# Antibody edits against a YCII-related domain

A proline in a surface loop marks one end of the site on this target, a YCII-related domain-containing protein from Acidimicrobiaceae. The binder was an antibody Fv. All structures and effects described here were computed, and none has been confirmed by experiment.

Target sequence: MRVIVHLTPGPNWIDGKSVYEQGEPMEAHLASMRRHYDEGSLLLGGPYEGHNGGIAVLEVNDLRHAAIIMNEDPGVVAGVLVYELRQHVSIFDAFAGVRTDVNVAQLHTATGDL

Starting Fv: VH: DVQLQESGPSLVKPSQTLSLTCSVTGDLFSKLAWSWIRKFPGNRLEYMGYVSVGEKTYYNPSLKSRISITRDTSKNQYYLDLNSVTTEDTATYYCANWNLDYWGQGTLVTVSA VL: DIVLTQSPATLSVTPGNSVSLSCRASQSVSVQLHWYQQKSHESPRLLIKAMAILQSGIPSRFSGSGSGTDFTLSINSVETEDFGMYFCQQSRRRLFTFGGGTKLEIK

Here is the predicted structure of the unmutated complex.
């Protein structure tokens, strides 16, 4: 299952500072994300250019697995980051080496009830 | 481990300010943001707001003109001030950490003449 | 505001039977729906975090399921200590909101 994680500043985010200037909770978050990357659960992650926030793309068994990853995340635990999860149906997916020729008329058939 | 305890008056007169203190034990106070919640008669819960480590605040829009949440890290305490109370502010008031994992015991505040 | 609607308002059960409590959100909260128990004269106690994560010290007869707008708290083989109020709460938005509660009582 592919899950998109949007990460945004939480209540303990230091305003006016970059993602790199948030201190120990952010360093621990990055270490945690590195572990998930090395284990294959994180496909892509990083901060938005010019924004206070970031994205992670997870490959997990289900939403419960994604929720566990994010609720144990040190940046989330410390209140520096908050997260939003969305399950993703990947029609175009270079990570899996799959190419699809879905057009607009076929979209709901390929992805169900879009 | 964290323990929270609310303290303050149990009776407040209309138009006065309701002032409560939350005392936090353990080593998490300086690391977390802290919330106030209240429960009205009839079991309705209302989130009131939080104060962050950096003393940033968020307030429920329905309370924004009347509420103040502050903290004192040297005392491991944070505070609720609710101005211009009416009998409709009669509730049990709880302190909690920001994401509501840990709650205090609650304190009933009655607003009456 | 995200409105959480709990049903039923009251659920009467004989100890030993299983029950399910419902929470419906007015808009998607994704996985960010939490369950609390509150017994008489006690503070709320977190049972289930983020739809399904059982908290430490909570009996395994409690479980959570659902996502998006429809969530369920299940209690297998209800015990007499389980009677009380149950609330759902969402954290998708900074303005946290709570359901109206379900009272679990002895039949």

Binder residues carry H: or L: for the heavy or light chain, and target residues have no prefix. Numbering is sequential along each chain.

At the start, the heavy chain surrounded Pro11 and followed its loop through Asn12 to Asp15. The light chain covered the helical stretch from Leu63 to Asn71 and the strand from Tyr83 to Leu85. Each variant was made from the current lead, the best design up to that point, and compared with it.

## 1. L:Ala52Leu

The backbone of L:Ala52, in CDR-L2, hydrogen-bonded to Arg64. Introduced into the starting design, L:Ala52Leu produced a large loss in predicted binding. The complex could not be modelled reliably, so crowding against the helix was only a possible cause.

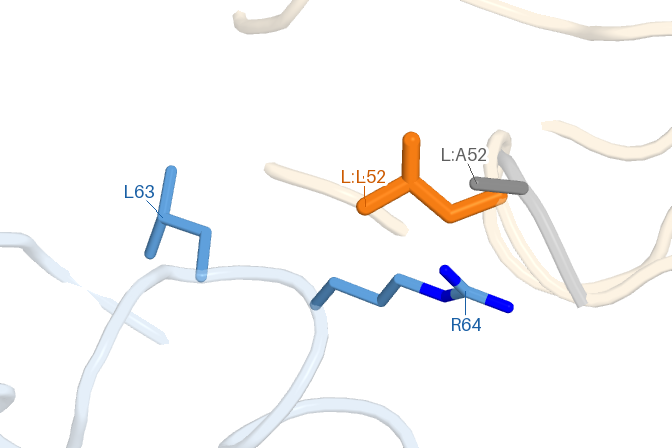
L:Ala52Leu near Leu63 and Arg64, with the old side chain gray, the new one orange and target residues blue. Each close-up shows one of several predicted models, with close polar atoms joined by dashes; the text goes by what most predictions agree on, which may be fewer bonds.

## 2. H:Ala33Pro and L:Val31Ile

H:Ala33 in CDR-H1 rested on Pro11, and L:Val31 in CDR-L1 touched Leu63, Ala67 and Leu85. With H:Ala33Pro and L:Val31Ile made together, the Fv was predicted to bind about equally well. The proline added Asn12, but the isoleucine gave up Ala67, and L:Met51 left Leu63 and Arg64. A gain and a loss may have cancelled. Neither edit was kept.

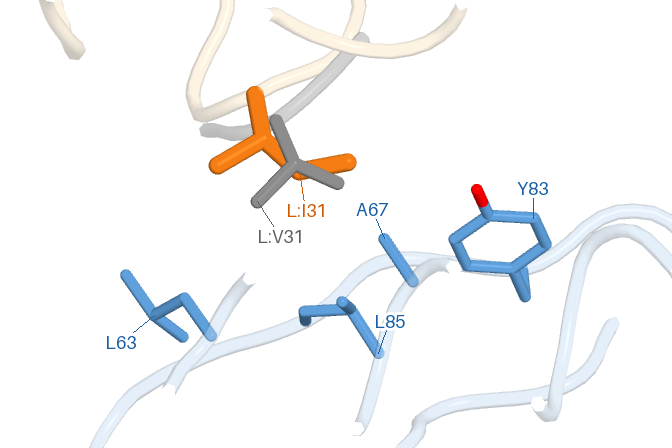
L:Val31Ile among Leu63, Ala67, Tyr83 and Leu85.

## 3. L:Ala50Pro and L:Arg92Lys

L:Ala50 in CDR-L2 grazed Ala67, Asn71 and Tyr83. L:Arg92 in CDR-L3 formed a salt bridge with Glu84, close to the like-charged Arg86. Following L:Ala50Pro and L:Arg92Lys, predicted binding was sharply reduced. No trustworthy arrangement of the complex emerged. Proline might have distorted its loop, but the two effects could not be separated.

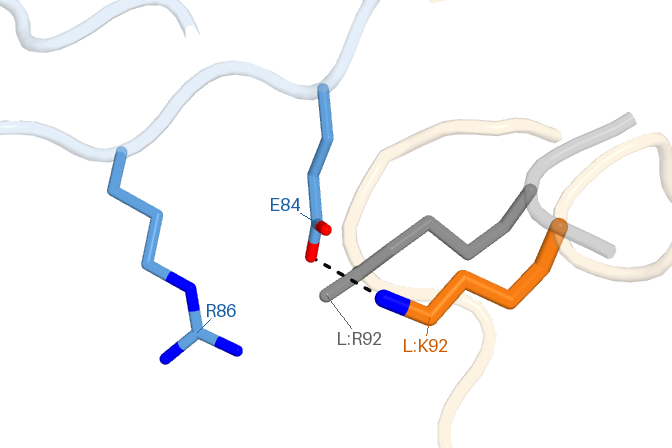
L:Arg92Lys near Glu84 and Arg86.

## 4. H:Asn99Arg

H:Asn99, in CDR-H3, had no lasting contact with the target. H:Asn99Arg shifted predicted binding favorably and gave a new lead. The arginine hydrogen-bonded to both the side chain and backbone of Asn71 and lay against Val76 and Val77. Its length probably bridged a gap, with the aliphatic stem suiting the valines and the guanidinium tip supplying donors.

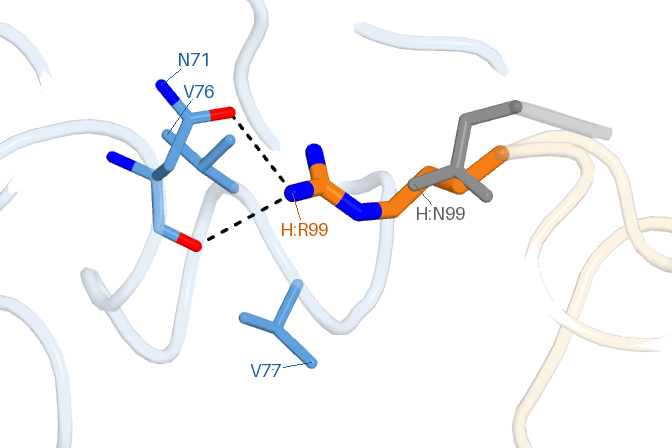
H:Asn99Arg with Asn71, Val76 and Val77.

## 5. L:Ser30Asn and L:Arg92Phe

L:Ser30 in CDR-L1 hydrogen-bonded to the Leu85 backbone, while L:Arg92 paired with Glu84. Here L:Ser30Asn and L:Arg92Phe were examined. Predicted binding was enhanced, and both were carried forward.

The asparagine kept the hydrogen bond and nestled against Glu84 and Leu85, the phenylalanine leaned on Glu84, and L:Val31 picked up Tyr83. Closer packing and relief of repulsion from Arg86 may have outweighed the lost salt bridge, though neither edit could be credited alone.

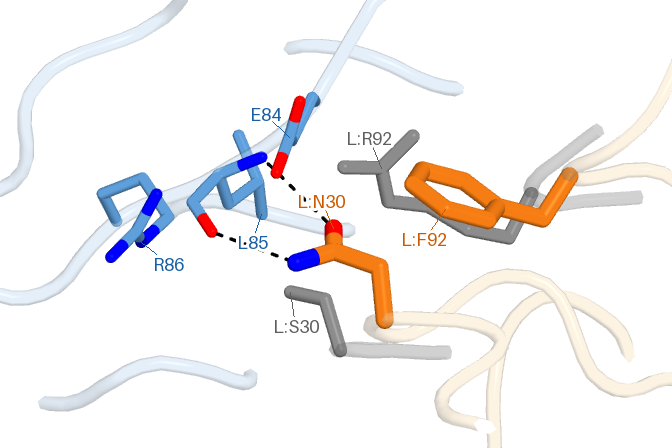
L:Ser30Asn and L:Arg92Phe beside Glu84, Leu85 and Arg86.

## 6. H:Ser52Tyr and L:Asn30Gln

In the current lead, H:Ser52 of CDR-H2 touched Asn12, and L:Asn30 engaged Glu84 and Leu85. In the variant with H:Ser52Tyr and L:Asn30Gln, modelled recognition of the target was far poorer.

The tyrosine touched Pro11 and Asn12, but H:Val53 lost Asn12 and H:Lys56 lost its hydrogen bond to the Trp13 backbone. The glutamine held Leu85 but not Glu84, and L:Val31 regained Ala67. The ring may have pushed CDR-H2 away, although either edit could have contributed.

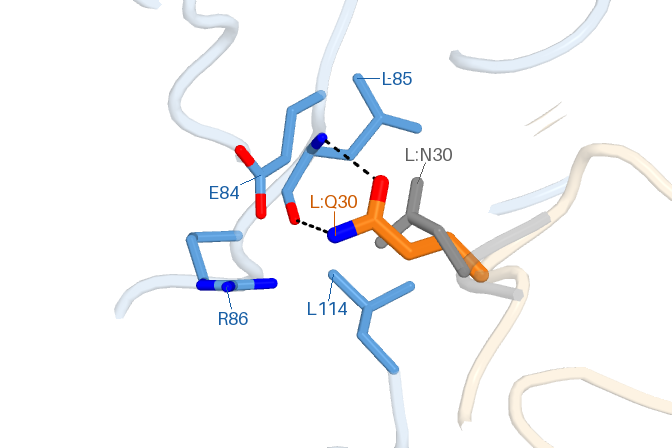
L:Asn30Gln near Glu84, Leu85 and Arg86.

## 7. L:Ala52Leu

L:Ala52 now sat against Arg64. Introduced into the current lead, L:Ala52Leu produced a loss in predicted binding. The leucine touched Arg64 and hydrogen-bonded to it through the backbone, but neighboring L:Met51 lost that residue. Together with variant 1, this suggested little spare room beside the helix.

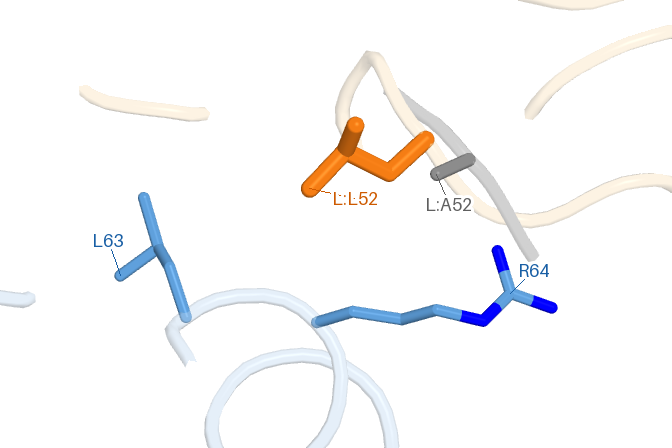
L:Ala52Leu beside Leu63 and Arg64.

## 8. L:Gln32Tyr

L:Gln32 in CDR-L1 lay against Tyr83 and hydrogen-bonded to its backbone. With L:Gln32Tyr, the Fv was expected to bind much worse. The tyrosine kept both interactions, and the only visible loss was between H:Arg99 and Val76. The contacts did not explain so large a drop.

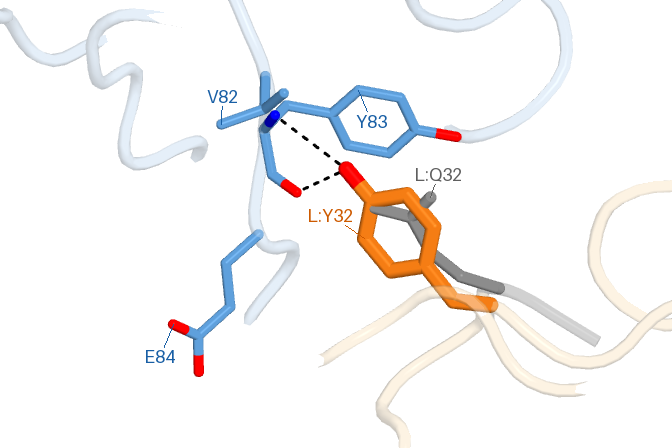
L:Gln32Tyr beside Val82, Tyr83 and Glu84.

## 9. H:Gly54Ser

H:Gly54, in CDR-H2, made no consistent contact with the target. Following H:Gly54Ser, predicted binding was essentially unaltered, and the lead stood. The serine merely brushed Trp13, probably too lightly to matter.

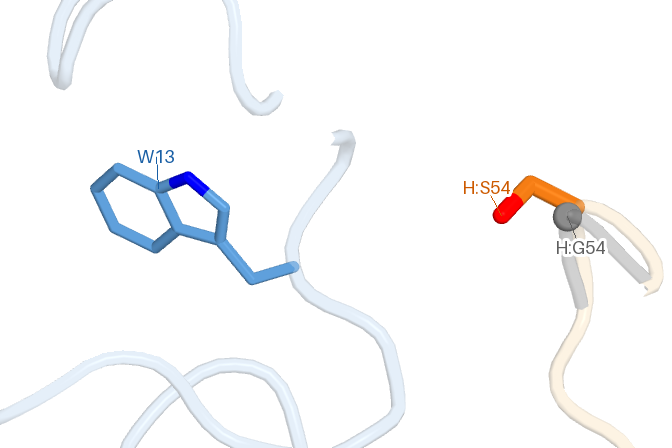
H:Gly54Ser near Trp13.

## 10. L:Val31Ala

L:Val31 sat in a hydrophobic patch formed by Leu63, Tyr83 and Leu85. L:Val31Ala shifted predicted binding unfavorably. Only a faint contact with Leu85 remained, suggesting that a methyl group was too small to fill the patch.

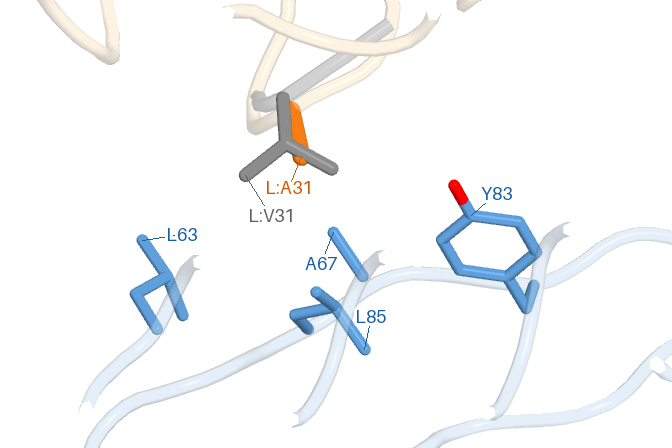
L:Val31Ala among Leu63, Ala67, Tyr83 and Leu85.

## 11. H:Ala33Thr

H:Ala33 touched Pro11. Here H:Ala33Thr was examined. Predicted binding was largely unaffected, and the edit was not kept. The threonine retained Pro11 and hydrogen-bonded to Asn12. H:Lys56 gained a hydrogen bond to the Pro11 backbone, while H:Arg99 lost Val76. The new bonds may have done little more than replace those made to water.

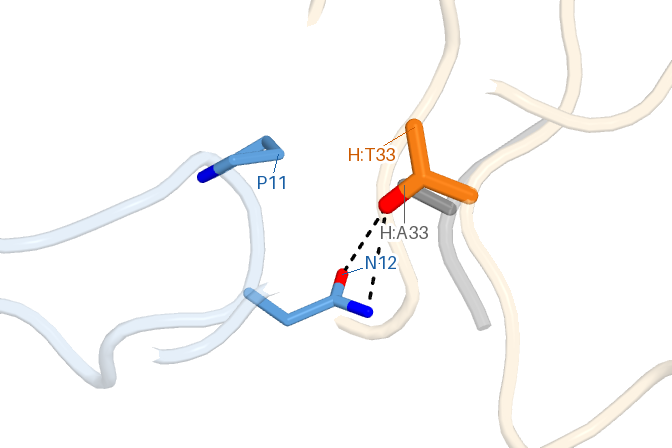
H:Ala33Thr beside Pro11 and Asn12.

## 12. L:Val31Tyr

L:Val31 still contacted Leu63, Tyr83 and Leu85. In the L:Val31Tyr variant, modelled recognition was poorer than in the current lead. The ring kept both leucines but lost Tyr83, and L:Met51 came away from Leu63 and Arg64, as it had in the isoleucine-containing variant 2. Extra bulk here seemed to displace that neighbor.

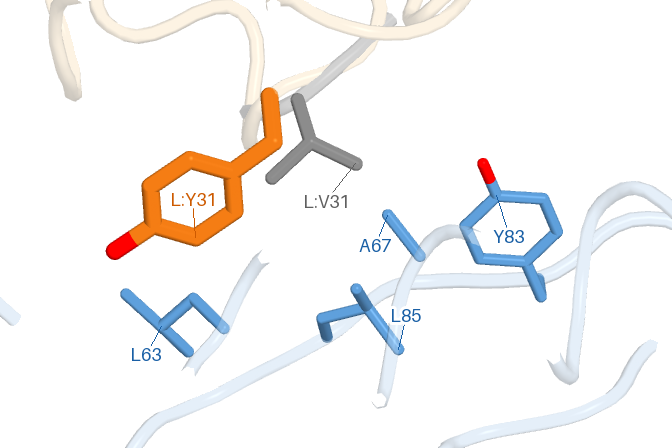
L:Val31Tyr among Leu63, Ala67, Tyr83 and Leu85.

## 13. H:Ala33Pro

H:Ala33 remained against Pro11. Introduced alone into the current lead, H:Ala33Pro produced a gain in predicted binding and was carried forward. The proline touched Pro11 and Asn12, while L:Lys49 loosened from Asn71.

Threonine had also reached Asn12, so the advantage may have come from the ring's nonpolar fit or a stiffer loop. The result hinted that L:Val31Ile had masked a benefit in variant 2, though the background there was different.

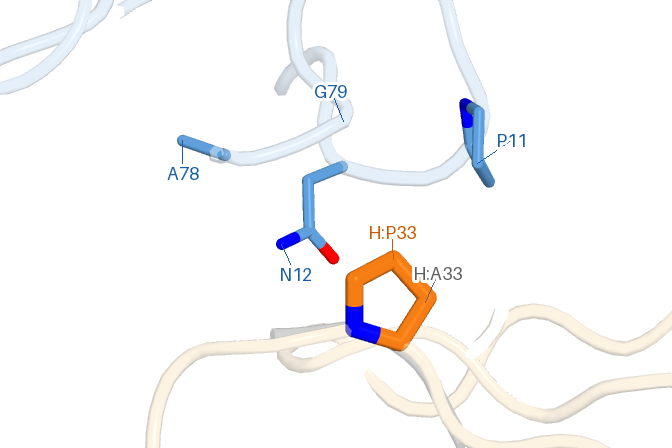
H:Ala33Pro with Pro11, Asn12, Ala78 and Gly79.

## 14. H:Asp101Glu

H:Asp101, in CDR-H3, had no persistent target partner. With H:Asp101Glu, the Fv was predicted to bind about equally well, and the aspartate stayed. Glutamate preserved the charge and also found no partner, which probably explained the indifference.

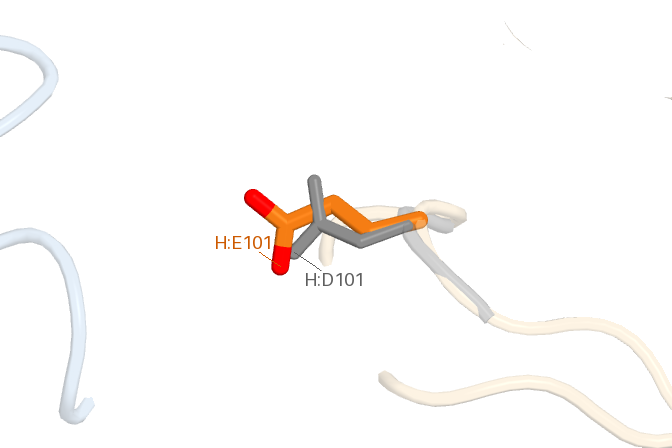
H:Asp101Glu, with no target residue near enough to be drawn.

## 15. H:Ser52Ile

H:Ser52 now lay against Pro11 and hydrogen-bonded to its backbone. Following H:Ser52Ile, predicted binding was greatly reduced. The isoleucine touched Pro11 but, lacking a hydroxyl, lost the bond. H:Pro33 also left Pro11, and H:Val53 lost its hold on Asn12, as in variant 6. A bulky residue here probably wedged the loops apart.

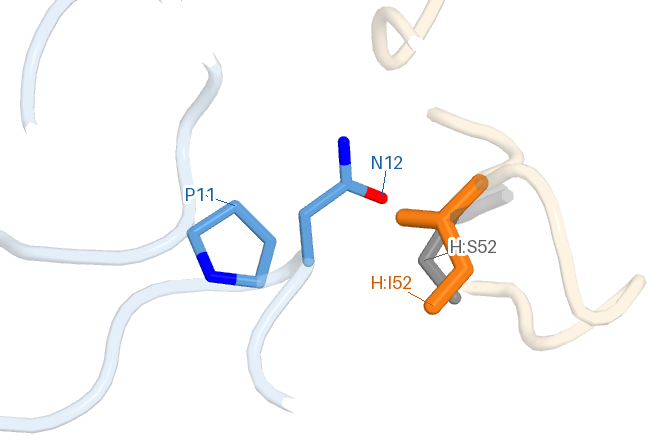
H:Ser52Ile beside Pro11 and Asn12.

## 16. L:Asn30Lys

L:Asn30 touched Glu84 and Leu85 and hydrogen-bonded to the Leu85 backbone. L:Asn30Lys shifted predicted binding unfavorably. Those contacts vanished, the lysine's charge ended up near Arg86, and L:Gln32 lost its bond to the Tyr83 backbone. Repulsion may have loosened CDR-L1 from the strand.

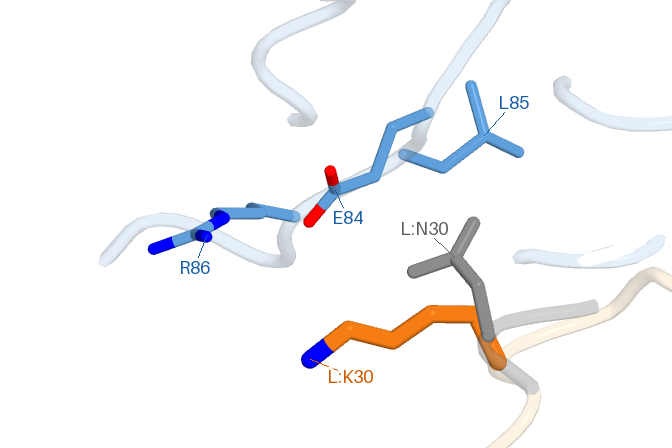
L:Asn30Lys near Glu84, Leu85 and Arg86.

## 17. H:Arg99Ile and L:Lys49Arg

H:Arg99 engaged Asn71, Val76 and Val77, while the framework residue L:Lys49 only skimmed Asn71. Here H:Arg99Ile and L:Lys49Arg were examined. Predicted binding was diminished.

The isoleucine made no stable contact, L:Arg49 settled against Asn71, and H:Ser52 no longer fitted closely against Pro11. Given variant 4, losing the long heavy-chain arginine was the likelier cause, although the edits were not separated.

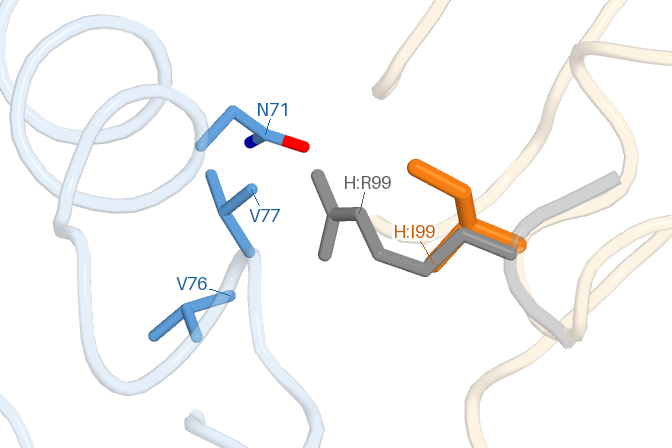
H:Arg99Ile near Asn71, Val76 and Val77.

## 18. H:Val53Gly

H:Val53 in CDR-H2 touched Asn12 and hydrogen-bonded to it through the backbone. In the H:Val53Gly variant, modelled recognition was about equal to that of the current lead, which was retained. Glycine lost the packing but kept the bond, suggesting that the main chain did most of the work here.

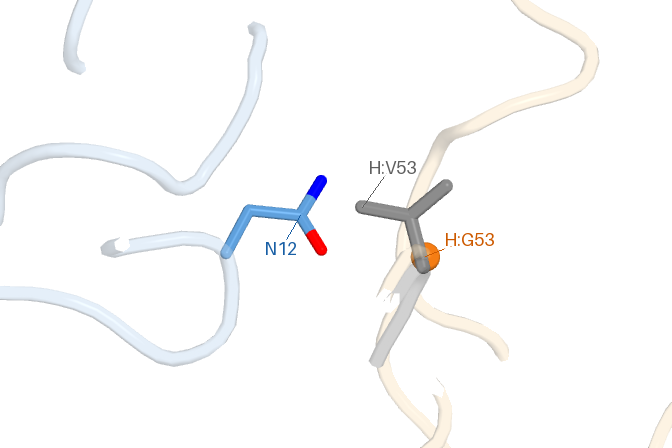
H:Val53Gly beside Asn12.

## The final design

The best design was variant 13, carrying H:Ala33Pro, H:Asn99Arg, L:Ser30Asn and L:Arg92Phe. It was predicted to bind far better than the starting Fv, and its interface was modelled with confidence.

Final Fv: VH: DVQLQESGPSLVKPSQTLSLTCSVTGDLFSKLPWSWIRKFPGNRLEYMGYVSVGEKTYYNPSLKSRISITRDTSKNQYYLDLNSVTTEDTATYYCANWRLDYWGQGTLVTVSA VL: DIVLTQSPATLSVTPGNSVSLSCRASQSVNVQLHWYQQKSHESPRLLIKAMAILQSGIPSRFSGSGSGTDFTLSINSVETEDFGMYFCQQSFRRLFTFGGGTKLEIK

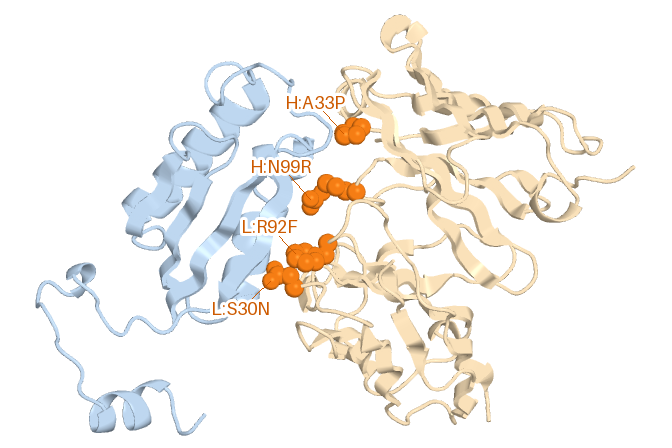
The whole final complex, with the target pale blue, the binder pale orange and the side chains that differ from the start as orange spheres.

## What this target wants

Around Pro11 and Asn12, the predictions favored a close fit: proline at H:33, a small hydrogen-bonding serine at H:52, and the backbone of H:53 within reach of Asn12. H:Tyr50 and H:Trp98 flanked Pro11 and H:Lys56 paired with Asp15, but none of these three was varied. At Asn71, Val76 and Val77, the predictions favored a long hydrogen-bond donor, arginine at H:99.

Along the strand, they favored neutral amides at L:30 and L:32, bonding to the backbones of Leu85 and Tyr83. Phenylalanine at L:92 was favored in combination with L:Asn30. The hydrophobic patch at Leu63, Tyr83 and Leu85 was best matched by a mid-sized valine at L:31, and Arg64 by a small alanine at L:52.

The predictions argued against bulk at H:52 and L:52, tyrosine at L:31 or L:32, alanine at L:31, and a positive charge at L:30 near Arg86. The edits tried at H:53, H:54 and H:101 made little predicted difference.